Side-chain replacements in a minibinder against a bacterial DUF86 domain-containing protein

Target, the DUF86 domain-containing protein: MRTDRLYLADITEAAEDIQRFIGTTTENEFVGHDMMKSAVLQKLMVIGEAASRISAELTARHPEIPWRDIAGFRNIAVHAYFSVDWRIVWATATKDVPALAEQILALQH

Starting minibinder, 83 residues: MSAAAAGRGALRYLIRLRVLMSMAEPPEELSEEKKALWLEAKEEIKKYSEDEIEAALEASMGEIKDESEILIIILAELKKQKR

The two are predicted to dock like this:
């Protein structure tokens, strides 16, 4: 049985993976890099799924974290293929995910 | 310090904005007039840089009462800042 602690770890681990996958890649290079794009999308789905499974008790204690919207990362991943929204994926992966990971790590203190 | 604090307050809205921009259809609860504005905003916001969008969000956070309207509100602020 998974606990909130395990789901939080899934989020921070996936965030670290995204950072490692991207490395020093620019946005223009990312858009043309099919393998990296697929890997980043998979990690966004992991983050969204883990956030959706966080208990109501934890989400109530930390309303400053947008649990519902983080679960929406799966929507970003799915719709990017159909609408060529790789700029949105890039902004999410390079700006939102690192900021979110910082907030999640603060919870584990 | 102030940028980091503003960034934390803005993060929820930035994520919401990006989730909404990834969707094909406007939120169902919007009026037909606002759905049309939402679709226009979705396309027009793409013309601005991420830094401009973040600045507009921070300038308009107090005006976001209904998060389904965030794209409309952000576009209005972007146009105002462009003048």
């Amino acid at each position: 049985m998974r606990t909130d602690r395990l789901y939080l770890a899934d989020i921070t681990e996936a965030a670290e993976d995204i950072q490692r996958f991207i490395g020093t890649t620019t946005e223009n290079e990312f858009v043309g890099h099919d393998m990296m794009k697929s890997a980043v999308l998979q990690k966004l789905m992991v983050i969204g799924e883990a956030a959706s499974r966080i208990s109501a008790e934890l989400t109530a204690r930390h309303p400053e974290i947008p649990w519902r919207d983080i679960a929406g990362f799966r929507n970003i991943a799915v719709h990017a293929y159909f609408s060529v929204d790789w700029r949105i994926v890039w902004a999410t992966a390079t700006k939102d995910v690192p900021a979110l990971a910082e907030q999640i790590l603060a919870l584990q203190h | 310090m102030s940028a980091a604090a503003a960034g934390r307050g803005a993060l929820r809205y930035l994520i919401r904005l990006r989730v909404l921009m990834s969707m094909a259809e406007p939120p169902e609860e919007l009026s037909e007039e606002k759905k049309a504005l939402w679709l226009e905003a979705k396309e027009e916001i793409k013309k601005y840089s991420e830094d401009e969008i973040e600045a507009a969000l921070e300038a308009s956070m107090g005006e976001i009462k209904d998060e389904s309207e965030i794209l409309i509100i952000i576009l209005a602020e972007l146009k105002k800042q462009k003048r």

The site was a largely helical surface of mixed nonpolar and charged character. Binder helix 1 laid L11 against target D96 and A99, I15 against target D69, F73 and D96, and V19, M21 and S22 against target G72, I88 and I76, respectively. Its R16 and R18 formed salt bridges with target D69 and D96. From helix 3, E50 rested on target A91, while D51 and E54 paired with target K95.

All structures and outcomes described here were computed, and none rests on a binding measurement. Each variant was made from, and compared with, the best design at that point, called the template. Residues belong to the binder unless assigned to the target.

1. I15->N/S22->N/E54->M ranked far worse than the starting design. No reliable complex emerged, so the new contacts were unknown. Asparagine put a polar amide where I15 had covered target F73, and another where S22 had met target I76, while methionine removed the charge that paired with target K95. Any of these could have contributed.

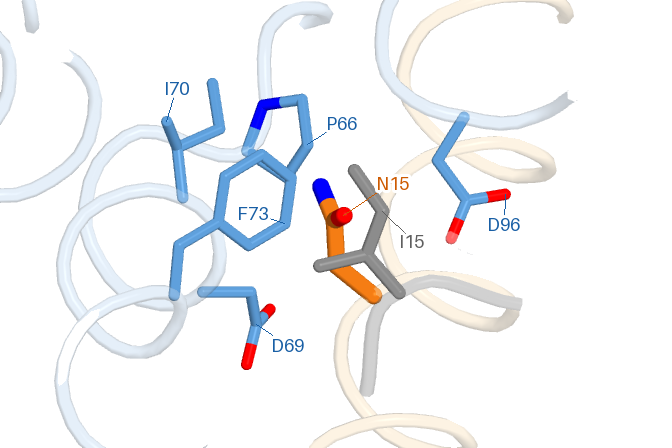
I15->N overlaid on the earlier pose near target D69, F73 and D96, with the old side chain gray, the new one orange and target residues blue. The close-ups each come from a single predicted structure, whose polar contacts are dashed; only those that persist from model to model count as bonds in the text.

2. R8->K/E54->W was predicted to be very harmful, and the binder could not be placed with confidence. R8, in a loop, had only grazed target Q103, and lysine preserved its charge. Exchanging the salt bridge to target K95 for a bulky, neutral tryptophan seemed the likelier cause, although the replacements were not separated.

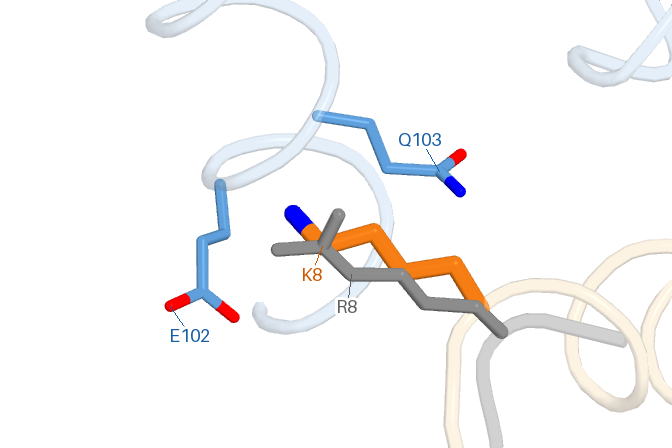
R8->K beside target E102 and Q103.

3. R8->L/I15->A/K46->H was predicted to destabilize the complex greatly, leaving no dependable pose. Alanine was presumably too short to fill the space I15 had occupied against target D69, F73 and D96. However, the variant also altered R8 near target Q103, and K46 in helix 2, which had shared a backbone hydrogen bond with target R87.

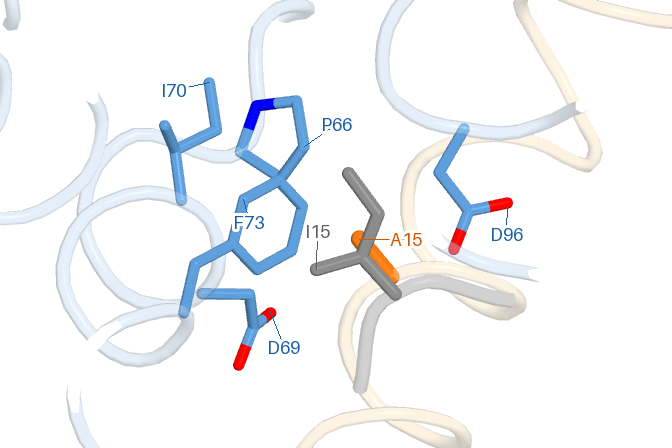
I15->A among target P66, D69, F73 and D96.

4. E50->M ranked better and became the template. Glutamate had rested on target A91, whereas methionine lay against target R87 and I88. E54 also gained packing against target K95, while the backbone hydrogen bond between K46 and target R87 disappeared. A flexible, uncharged side chain probably suited this patch, where the hydrocarbon stem of an arginine can extend the nonpolar surface.

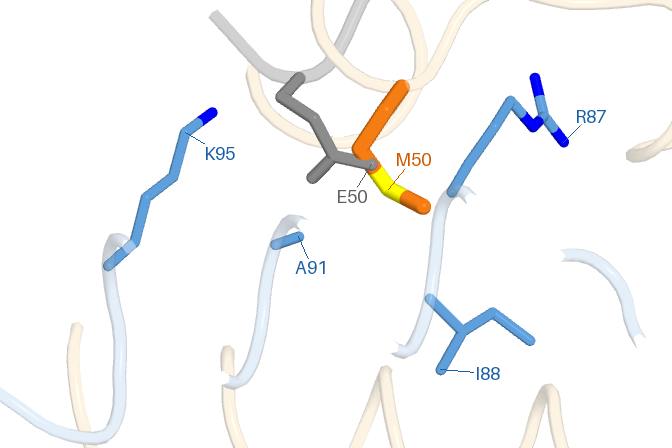
E50->M with target R87, I88, A91 and K95.

5. S49->N left the ranking essentially unchanged and was not retained. Both serine and asparagine made only glancing contact with target R87, suggesting that this loop side chain contributed little to the interface.

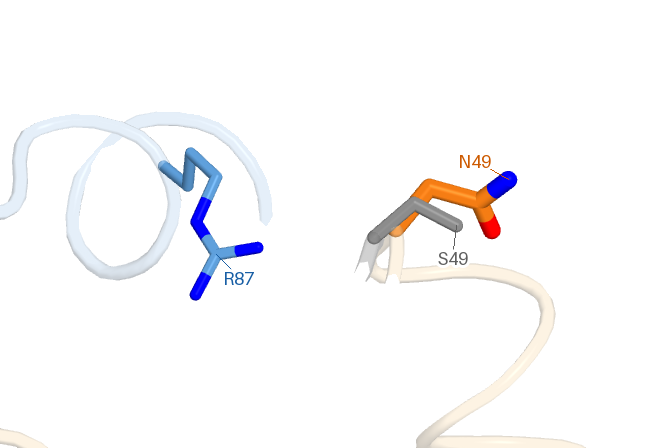
S49->N beside target R87.

6. L14->M/V19->I was predicted to stabilize the complex, and both helix 1 replacements entered the template. Valine had contacted target G72, and the larger isoleucine reached target D69 and I76 as well, plausibly using the room left by glycine's lack of a side chain. Position 14 only brushed target D96 before and after. The contacts pointed toward I19, but the gain could be assigned only to the pair.

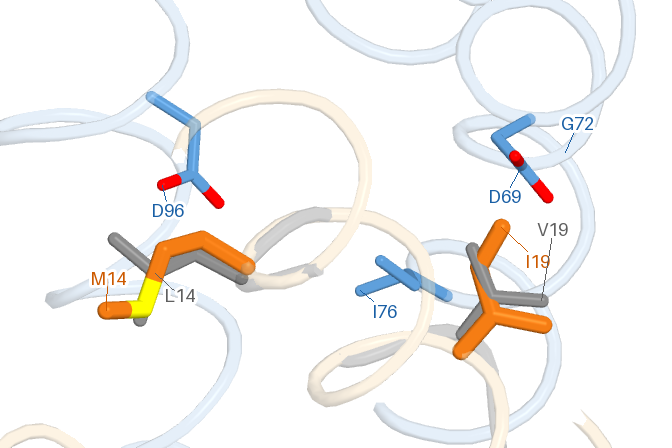
V19->I and L14->M with target D69, G72, I76 and D96.

7. M50->E/E54->D ranked far worse and was discarded. In the template, M50 lay across target R87, I88 and A91. Glutamate kept only the arginine contact, though it added a salt bridge there. D54 still paired with target K95 but no longer packed against it. Together with variant 4, this suggested that a new ion pair did not repay the loss of nonpolar contact at position 50.

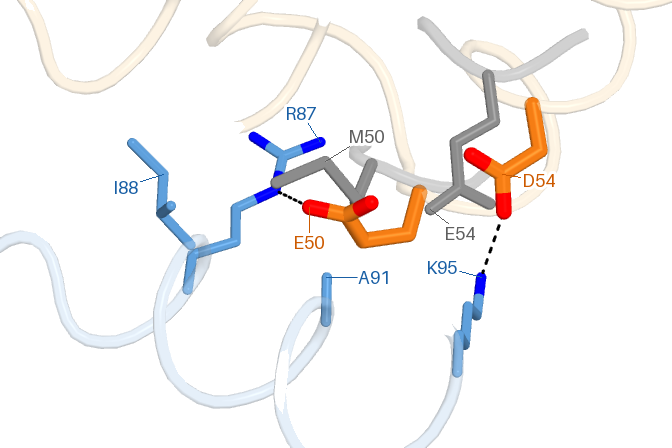
M50->E and E54->D facing target R87, I88, A91 and K95.

8. I45->L/Y48->D/E54->D was predicted to be helpful, and all three were carried forward. In helix 2, L45 acquired a backbone hydrogen bond with target R87, where I45 had made no steady contact. Loop position 48 kept its own backbone bond to that arginine, and the shorter D54 kept the salt bridge to target K95 without the packing. Elsewhere, L11 gained contact with target Q103, I15 with target P66 and R18 with target I88, which M50 ceased to touch. The binder may have settled differently on the site, but no single replacement could be credited.

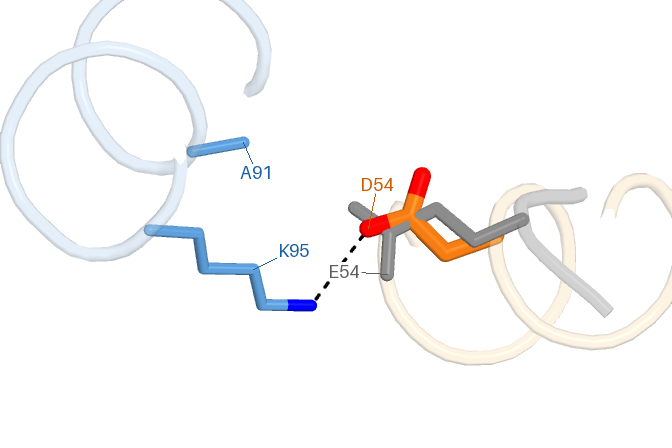
E54->D near target A91 and K95.

9. M1->I/K46->L ranked worse, so the template stood. Position 1 had no lasting target contact in either form. L46 made a backbone hydrogen bond with target R87, which lysine had only skimmed, but the corresponding bond from L45 was lost. Since these bonds involved the main chain, leucine may have acted indirectly, by shifting the end of helix 2.

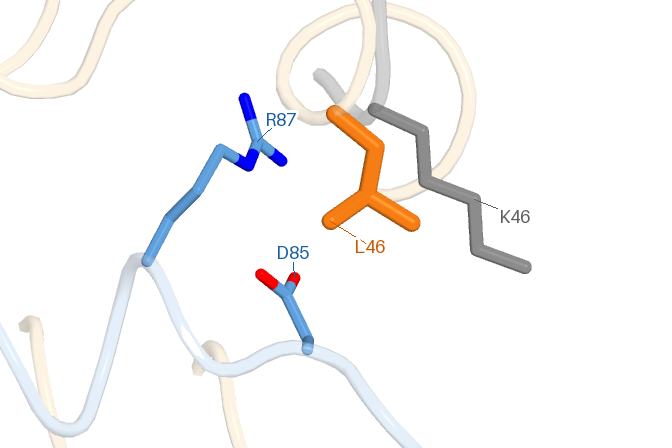
K46->L near target D85 and R87.

10. R18->N was predicted to destabilize the complex severely. From helix 1, arginine had lain against target I88, A91 and D96 and formed a salt bridge with the aspartate. Asparagine offered only a hydrogen bond to target D96, and new packing between M14 and target K95 did not compensate. This isolated replacement suggested that the position needed arginine's reach, its positive charge, or both.

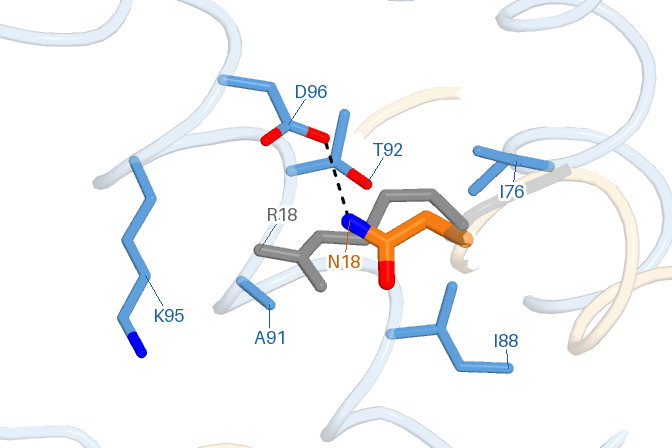
R18->N with target I88, A91, K95 and D96.

11. I15->K/R16->E/M50->I ranked far worse, and no trustworthy binding mode was obtained. Lysine brought a charge to the position covering target F73, while glutamate replaced the salt bridge to target D69 with a likely repulsion. Branched isoleucine might also have fitted target R87 and A91 less well than methionine. These explanations remained inferences from the template's contacts.

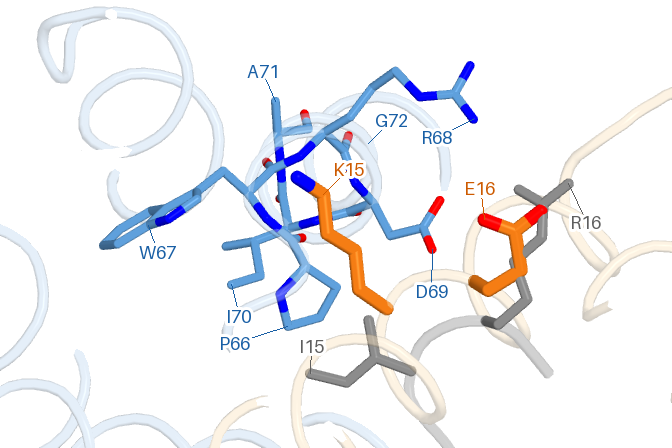
I15->K and R16->E overlaid on the earlier pose, near target P66, R68, D69 and G72.

12. A6->N was predicted to be harmless but brought no gain and was not kept. Neither residue made steady contact with the target from the N-terminal loop, so the added amide apparently had no partner there.

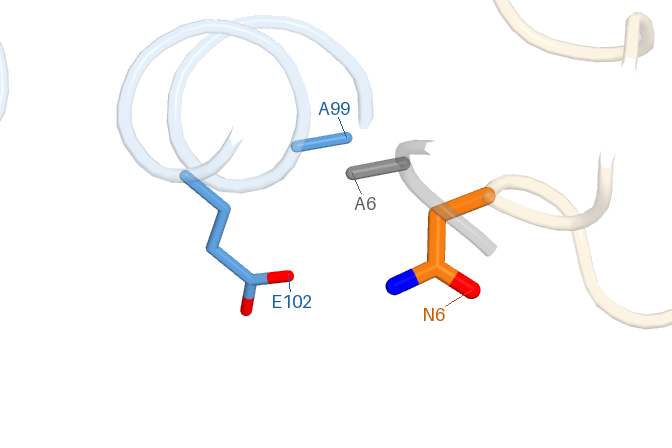
A6->N near target A99 and E102, with the old binder overlaid on the new pose.

13. A4->R ranked about level with the template, which was retained. Alanine had lightly touched target E102, but arginine formed no persistent contact despite its complementary charge. The loop was perhaps too mobile to hold a salt bridge.

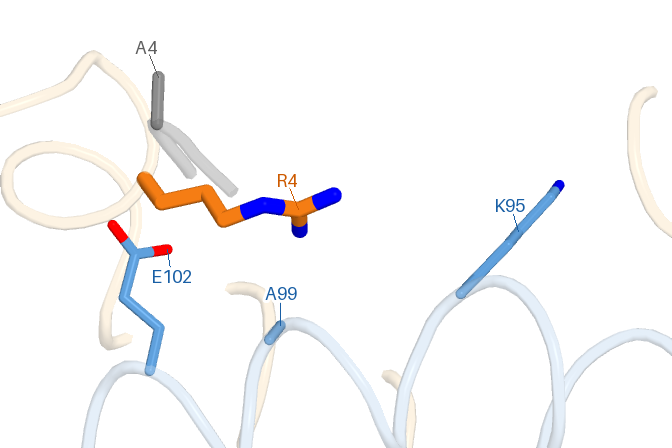
A4->R with target K95, A99 and E102.

14. I15->L had no appreciable predicted effect, and isoleucine stayed. Leucine preserved the packing against target P66, F73 and D96, losing only that against target D69. The position thus appeared to accept different branching in a nonpolar side chain of the same size.

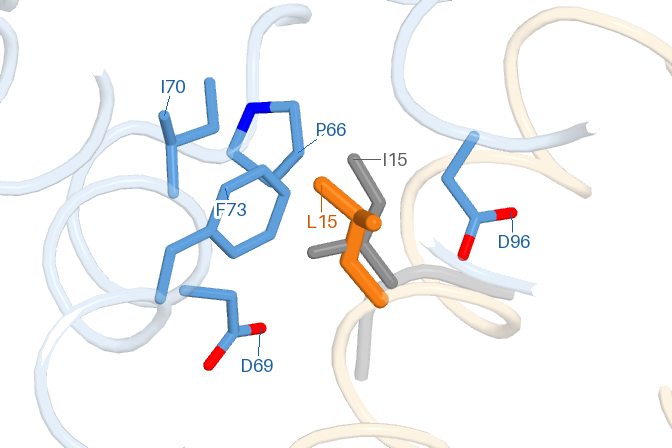
I15->L among target P66, D69, F73 and D96.

15. M1->L/R16->K/I19->V ranked about the same and was not adopted. Position 1 still lacked steady contact. K16 maintained the salt bridge to target D69 and packed against it, although it approached the like-charged target R68. V19 lost target I76, while I15 gained target I70 and E67 drew near the acidic target D69. Either gains and losses cancelled, or isoleucine at position 19 mattered less than the contacts in variant 6 had implied.

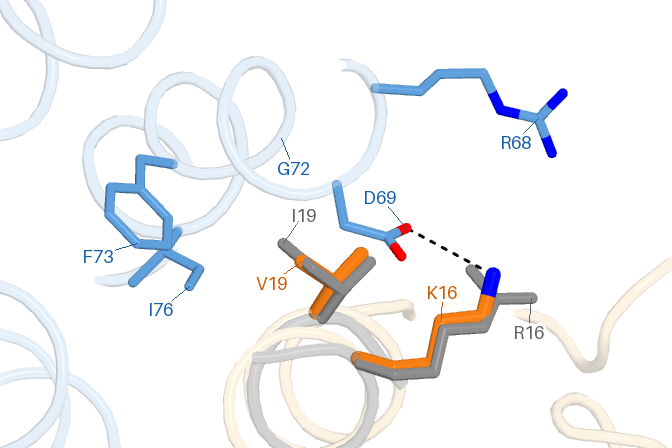
I19->V and R16->K with target R68, D69, G72 and I76.

16. M14->F/M50->E was predicted to be strongly harmful. Phenylalanine, like M14, scarcely met target D96. E50 kept contact with target A91 but exchanged packing against target R87 for a salt bridge. Although S22 gained target H79, I15 lost target P66, R18 lost target I88 and I19 lost target D69, which the like-charged E67 approached. The result agreed with the earlier preference for M50, though a cost from F14 could not be excluded.

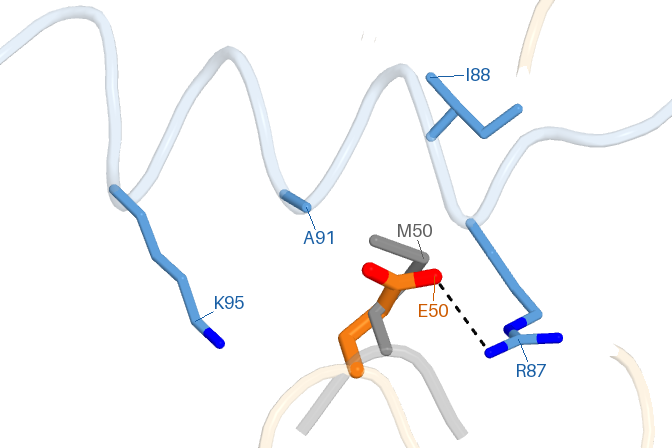
M50->E facing target R87, I88, A91 and K95.

17. A3->I/D48->Y/M50->E ranked far worse. Position 3 lost a marginal contact with target E102, and Y48 preserved the backbone bond to target R87. E50 left that arginine and lay against target A91 and K95, pairing with the lysine but nearing the negative charge of target E27. K46 gained a backbone bond to target R87, and R18 lost target I88. Again a salt bridge seemed a poor substitute for methionine's packing, although the loop replacements may have shared in the loss.

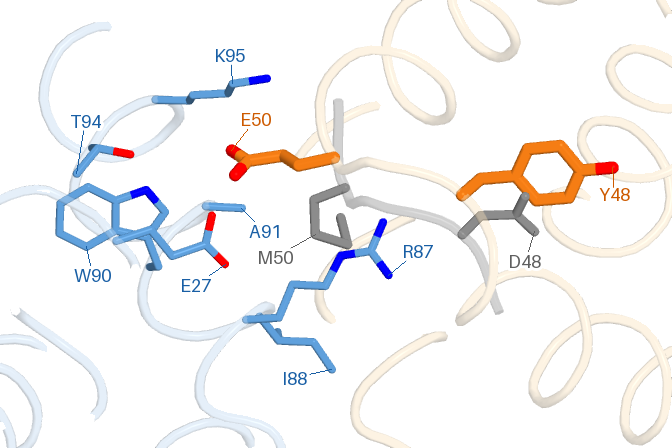
M50->E and D48->Y with target E27, R87, A91 and K95.

The best design overall was variant 8, which carried L14->M/V19->I/I45->L/Y48->D/E50->M/E54->D. It ranked far better than the starting design, and its interface was predicted with confidence.

Final sequence: MSAAAAGRGALRYMIRLRILMSMAEPPEELSEEKKALWLEAKEELKKDSMDEIDAALEASMGEIKDESEILIIILAELKKQKR

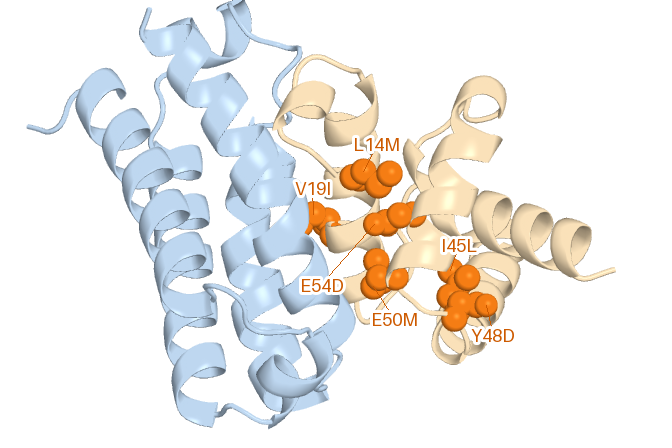
The final complex, with the target pale blue, the binder pale orange and side chains that differ from the start as orange spheres.

For this target, the predictions favored a first helix that combined nonpolar packing with positive charges. R18 had the clearest support, lying along target I88 and A91 while pairing with target D96. Position 15 suited isoleucine or leucine over target F73, and position 16 accepted arginine or lysine opposite target D69. L11, I19, M21 and S22 completed this face, although their individual contributions were not established.

On helix 3, the predictions favored methionine at position 50, against target R87 and A91, and retained acidic residues at 51 and 54 opposite target K95. Positions 45 and 48 held target R87 through backbone hydrogen bonds, while the single replacements at loop positions 4, 6 and 49 offered nothing. The clearest choices to avoid were asparagine at 18 and glutamate at 50, even when the latter formed a salt bridge. Small, polar or charged residues at 15, an acid at 16, uncharged residues at 54 and replacement of R8 or K46 also accompanied poorer predictions, but only in combination with other changes.